Designing a minibinder against UPF0178 protein CTC_02403

The binder covers a mostly helical surface of UPF0178 protein CTC_02403 from Clostridium tetani, where nonpolar side chains lie among charged residues and neighbouring loops. All structures here are computed, so every effect on binding is a prediction and not a measurement.

Target sequence: MRILVDADACPGKHMIEKAASENNVEVIMYCDINHRLESSYSEIKYVESGFQSVDMVIVNEVKKGDIVISQDYGLAALVLGKGAYAINPKGYIYDNDNIDRLLFERHMSGKIRRSGGKTFNPRKRMEEDDKRLYENLIFLIGKAKK

Starting binder, 88 residues: NEEEEDEEEQERHQRLFQLLLDLAKSVVSEAFANGVTDEDEIIERFVRRALEEFGGMGPPAIVKRQIMRAIYYLELLTDQSAYALANQ

Modelled complex:
């Protein structure tokens, strides 16, 4: 199993790499070709977004038991449907119960893709977010390796 | 036991979901080939066909949930196809 990261809008990359390296888990960070990302641990995969979005590339490559890290509820719903795990960069785990609620709220705000989380004012990242991401990612790694 | 039943049910939902993703590819491809590029119309065609072909593969609430999840994939496919068309 691997960790797949939508890296363009993912704070807390160091927490992801810490959790992964401590458990000998591969990390692939997907990034728009116009951005530069460096890592001594993670594989960097550049995506030319004109032909495919990062979301489409991740959905096509994800396998059952993989862990996907993304802020995007739509991507999370797709990878859960393929038997992968999903968690956002603030450390909240997506599951069948909470994803259905999030999709309903996104639908009420317009098309699923169009809303992009517009119904919520995003709060600033806090130290608790890093800790939650690390701890919950360790939990998911333990589940995925079973 | 409950663990085996839960795993079998999860596998059924995953199989249904893969079928829905495959259908989404078909629906978008056919729509664009026939000059239908409006995303809302493509979504309507997908939902209608998904219910017709796969509506009996599980409890109605589960089938509807999986269809709703697959709509995001359909939207990604539609954007990709529209981009390809615009850059011919």
């Amino acid at each position: 199993m691997r960790i797949l990261v939508d890296a363009d809008a993912c704070p807390g990359k160091h927490m992801i790499e810490k959790a992964a390296s401590e458990n000998n888990v591969e990390v692939i960070m997907y990034c728009d070709i116009n951005h530069r990302l460096e890592s001594s641990y993670s594989e960097i995969k550049y995506v030319e977004s004109g032909f495919q979005s990062v979301d489409m590339v991740i959905v096509n490559e994800v396998k059952k038991g993989d862990i996907v890290i993304s802020q995007d509820y739509g991507l999370a719903a797709l990878v859960l449907g393929k038997g992968a795990y999903a968690i956002n960069p603030k450390g909240y785990i997506y599951d069948n119960d909470n994803i259905d609620r999030l999709l309903f709220e996104r639908h009420m705000s317009g098309k699923i893709r169009r809303s992009g989380g517009k119904t919520f004012n995003p709060r600033k990242r806090m130290e608790e977010d890093d800790k939650r991401l690390y701890e919950n990612l360790i939990f998911l790694i333990g589940k995925a390796k079973k | 036991n409950e663990e085996e039943e839960d795993e079998e049910e999860q596998e059924r939902h995953q199989r249904l979901f893969q079928l829905l993703l495959d259908l989404a590819k078909s629906v978008v491809s056919e729509a664009f080939a026939n000059g239908v590029t409006d995303e809302d119309e493509i979504i309507e065609r997908f939902v209608r066909r998904a219910l017709e072909e796969f509506g009996g593969m599980g409890p109605p609430a589960i089938v509807k949930r999986q269809i709703m999840r697959a709509i995001y994939y359909l939207e990604l496919l539609t954007d990709q196809s529209a981009y390809a068309l615009a850059n011919q």

At the start, the binder's third helix supplies most of the interface. Its Y72, Y73, L76 and L77 cover the area around target M56 and L78, while its R65 and R69 reach target D100. The first helix lies alongside target K82. Each candidate is made from the best design so far, the incumbent, and compared with it.

The first candidate changes R to T at position 65, removing a third-helix salt bridge to target D100. It is a comparable predicted binder, and the starting design stays. The threonine's placement is uncertain, but the result suggests that this bridge is dispensable.

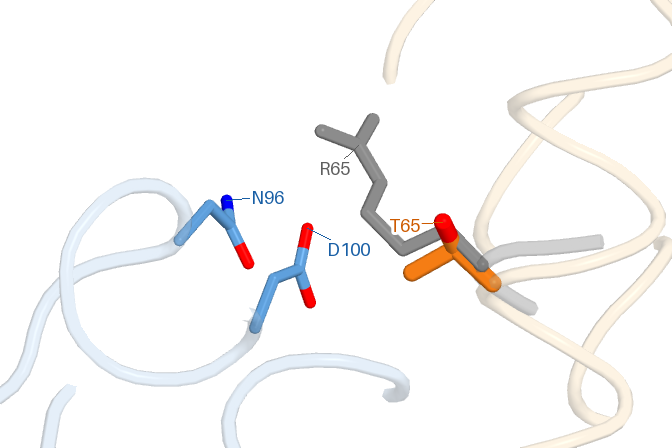
R to T at position 65 near target N96 and D100, with the old side chain gray, the new one orange and target residues blue. Only one of the repeated predictions is pictured each time, with dashes for its possible hydrogen bonds; the text counts only contacts that most of the models share.

Two substitutions come together next: N to H at position 1, which has no stable target contact, and Q to N at position 18, which grazes target K82 from the first helix. This is a slightly better predicted binder, and both are kept. Contacts at the two positions are unchanged. Binder E75 gains a salt bridge to target R106, with no clear link to either substitution.

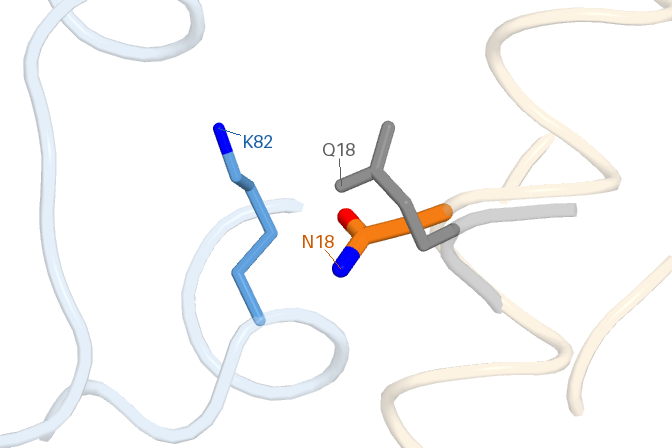
Q to N at position 18, beside target K82.

Changing H back to N at position 1 alters a terminus that makes no lasting contact. The candidate is about as good a predicted binder, so H1 remains. The asparagine also stays free, while contacts shift elsewhere and binder E75 loses its bridge. This hints that the earlier small gain comes from position 18.

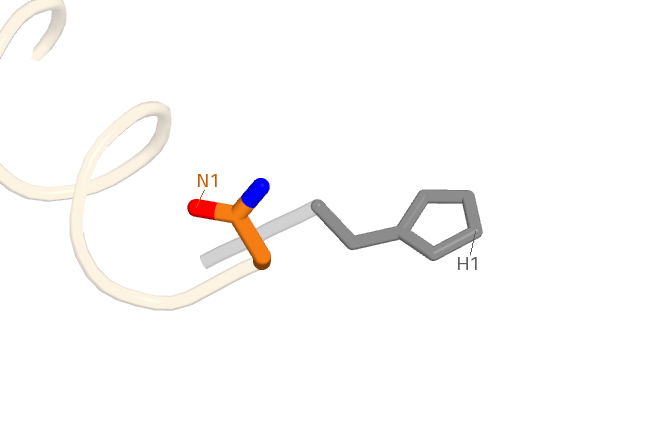
H to N at position 1, with no target residue close enough to draw.

In the first helix, Q to I at position 14 replaces a side chain resting against target K64, K82 and G83. The result is a far better predicted binder and becomes the incumbent. Isoleucine touches the same residues, so the likely gain is in the quality of the fit: a branched hydrocarbon can lie along the nonpolar stems of the lysines without taking a polar amide out of water.

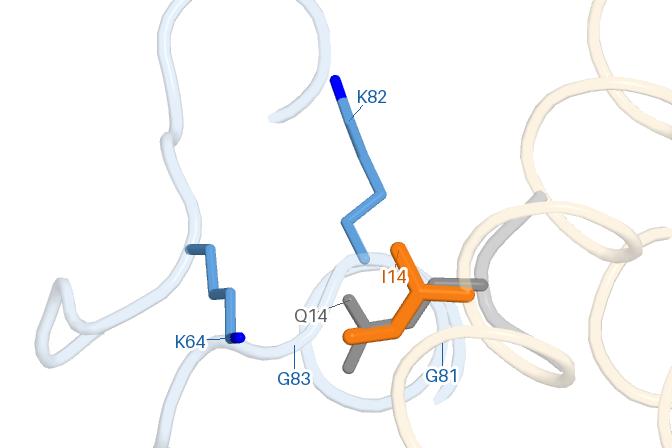
Q to I at position 14, among target K64, G81, K82 and G83.

Further along that helix, D to N at position 22 removes a charge with no regular partner on the target. As a predicted binder it is level with the incumbent, and it is dropped. The asparagine finds no partner either, and new salt bridges from binder E3 and E7 to target K143 and K64, respectively, bring no evident benefit.

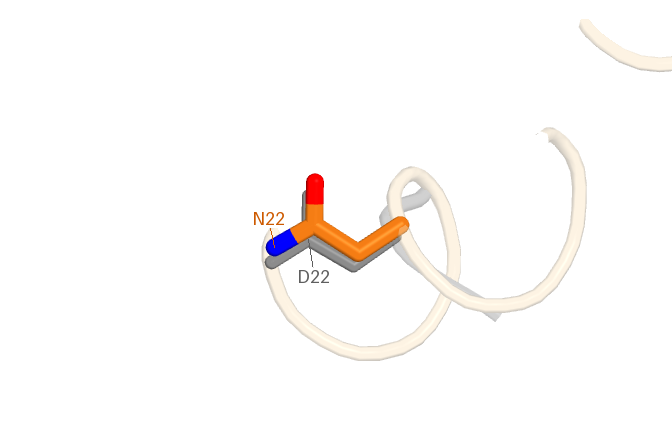
D to N at position 22, with no target residue in drawing range.

Another candidate combines M to F at position 68 with A to L at position 84, third-helix sites that are not consistently touching the target. It is a similar predicted binder, and the pair is not carried forward. Binder F68 meets target L103 and binder L84 meets target F51, so added nonpolar contact is apparently no guarantee of a gain.

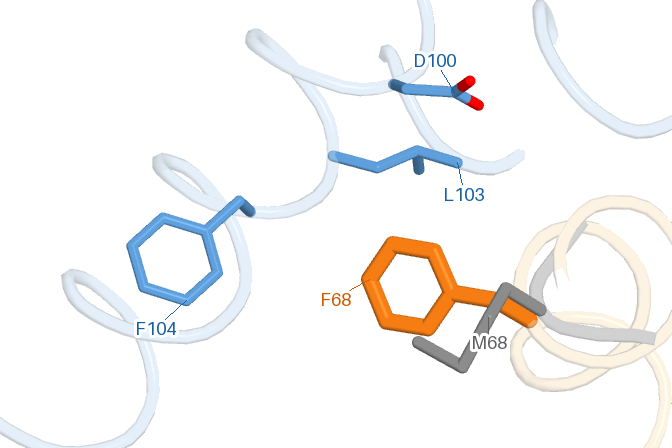
M to F at position 68, near target D100, L103 and F104.

Late in the third helix, A to R at position 82 replaces an alanine outside the interface. This makes a slightly better predicted binder, and R82 is retained. The arginine has no settled target contact, so the contacts do not explain the improvement.

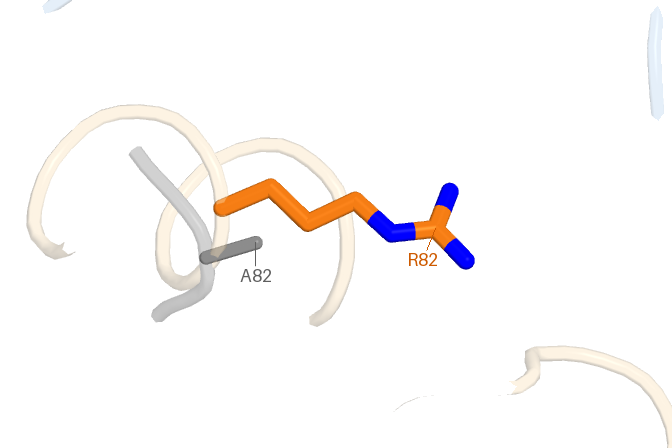
A to R at position 82, with no target residue near enough to show.

The substitution G to A at position 55 falls in a binder loop, where the glycine has no persistent target contact. A slightly better predicted binder results and takes over as incumbent. Alanine adds no contact, though it may help by restricting a flexible backbone.

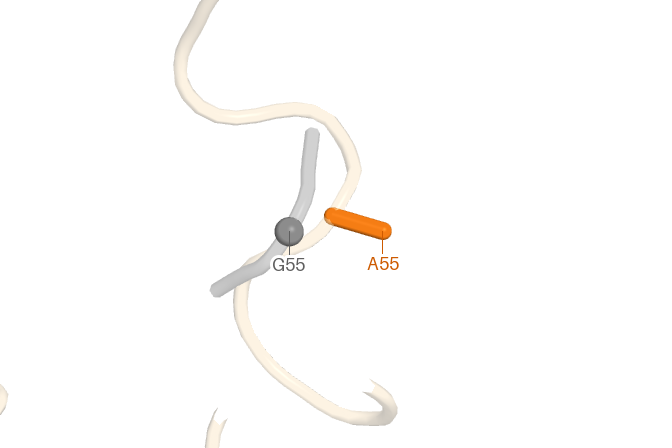
G to A at position 55, with no target residue close enough to appear.

With Q to V at position 80, the third helix loses a glutamine that brushes target F51 and M56. The candidate is neither a better nor a poorer predicted binder, and Q80 stays. Valine sits against target F51, Q52 and M56, but binder Y73 and L77 lose their hold on that methionine. The gains and losses may cancel.

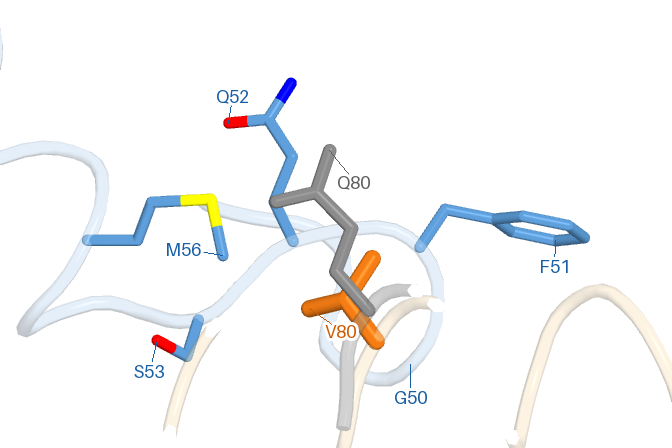
Q to V at position 80, alongside target G50, F51, Q52, S53 and M56.

Next comes R to S at position 69. This third-helix arginine lies against target A77 and L103, hydrogen-bonds to target N96 and forms a salt bridge with target D100. The candidate is a poorer predicted binder and is discarded. Serine keeps only the A77 contact, and binder R65 also loses its bridge to D100. Serine probably lacks both the reach and the charge this site favors.

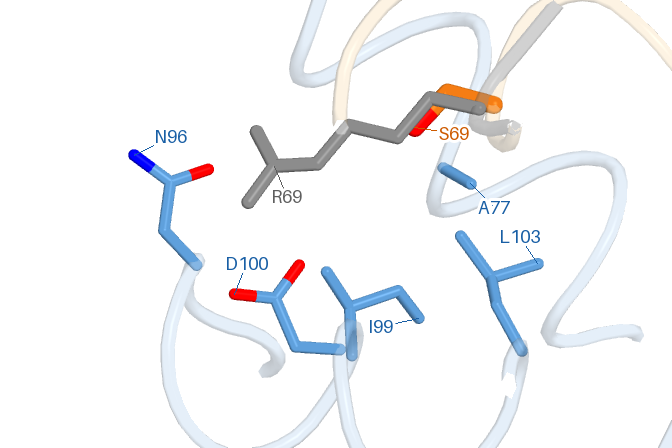
R to S at position 69, facing target A77, N96, I99, D100 and L103.

Early in the first helix, E to L at position 5 replaces a glutamate in marginal contact with target N96. It gives a roughly equivalent predicted binder, leaving the incumbent in place. Leucine makes no stable contact. Elsewhere, binder M68 gains contact with target L103, F104 and M108 while binder R65 loses its salt bridge, with no apparent net effect.

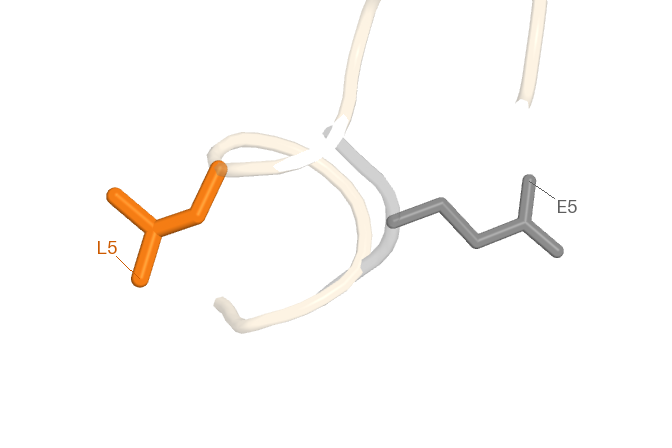
E to L at position 5, with the old binder overlaid on the new pose and no target residue near enough to draw.

A further candidate pairs A to G at position 50, off the interface in the second helix, with M to F at position 68, where methionine now just reaches target L103. It is a slightly better predicted binder, and both substitutions are adopted. Glycine stays clear of the target, while the ring settles against target L103, F104 and H107. That packing is a plausible cause, but F68 brings no gain in its earlier pairing, and neither substitution is tested alone.

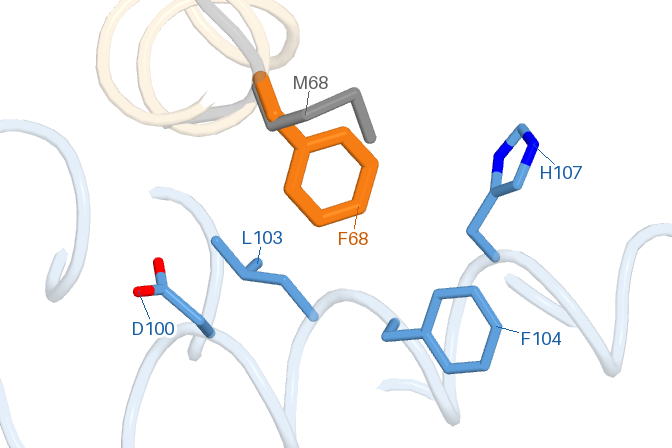
M to F at position 68, with target D100, L103, F104 and H107.

In the first helix, H to R at position 13 changes a residue with no sustained target contact. The two designs are comparable predicted binders, so H13 stays. Arginine only skims target G81, probably too lightly to matter.

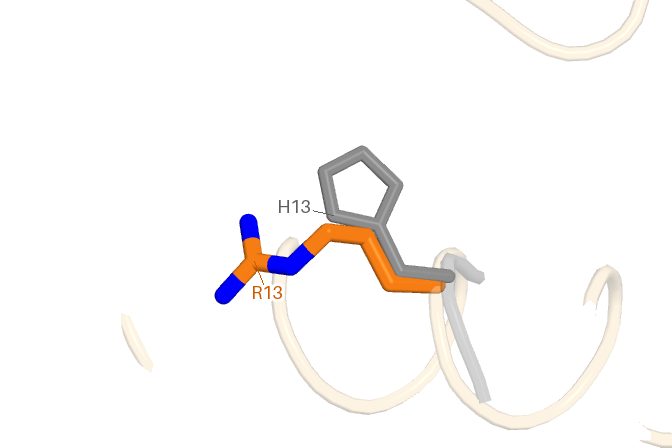
H to R at position 13, with no target residue within drawing distance.

The next pair is Q to T at position 10, a first-helix site free of regular contacts, and F to Y at position 68, whose ring touches target L103, F104 and H107. This is much the same as a predicted binder, and neither is kept. Threonine remains free, and tyrosine retains F104 and H107 but loses L103. New contacts elsewhere, including a salt bridge from binder D40 to target R113, may compensate.

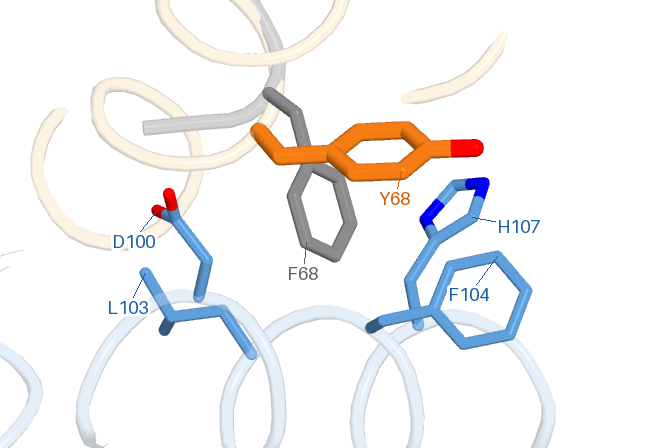
F to Y at position 68, near target D100, L103, F104 and H107.

Changing D to A at position 79 removes a third-helix charge that has no fixed target partner. The candidate is about equal as a predicted binder, and the incumbent stands. Alanine does not engage the target either, which suggests that the position contributes little.

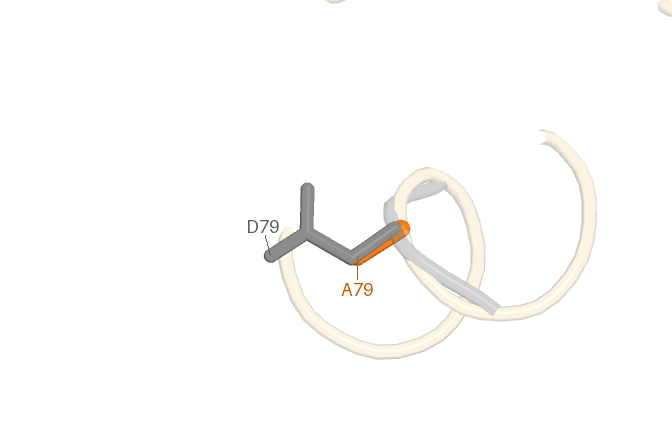
D to A at position 79, with no target residue close enough to show.

The best design is a far better predicted binder than the start, with a confidently modelled interface. Its new residues are H1, I14, N18, G50, A55, F68 and R82.

Final binder: HEEEEDEEEQERHIRLFNLLLDLAKSVVSEAFANGVTDEDEIIERFVRRGLEEFAGMGPPAIVKRQIFRAIYYLELLTDQSRYALANQ

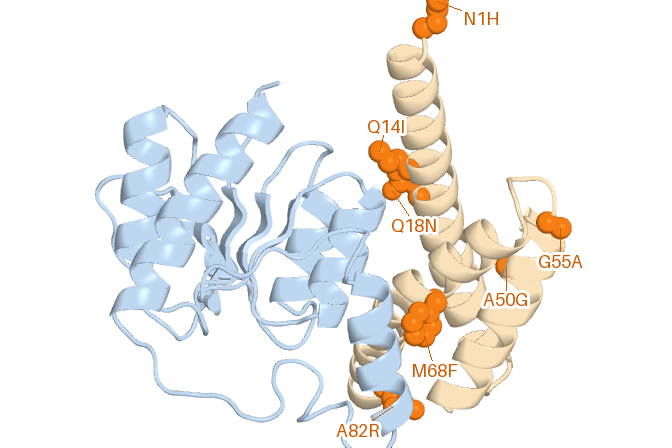
The final complex, with the target pale blue, the binder pale orange and side chains that differ from the start as orange spheres.

For this target, the predictions most clearly favor a nonpolar side chain such as isoleucine at binder position 14, against target K64 and K82, and a long, positive arginine at position 69, reaching target N96 and D100. An aromatic ring at position 68 fits beside target F104 and H107, though its benefit is less certain. The binder's aromatic F17, Y72 and Y73 and aliphatic L76 and L77 cover the patch around target M56 and L78, with Y72 hydrogen-bonding to target D55 and D72. None of these five is varied, so the case for keeping them rests on modelled contacts alone.

The predictions argue against a short, uncharged residue at position 69. They also give little reason to pursue peripheral salt bridges or extra nonpolar contact near target F51, especially at the expense of existing packing on target M56.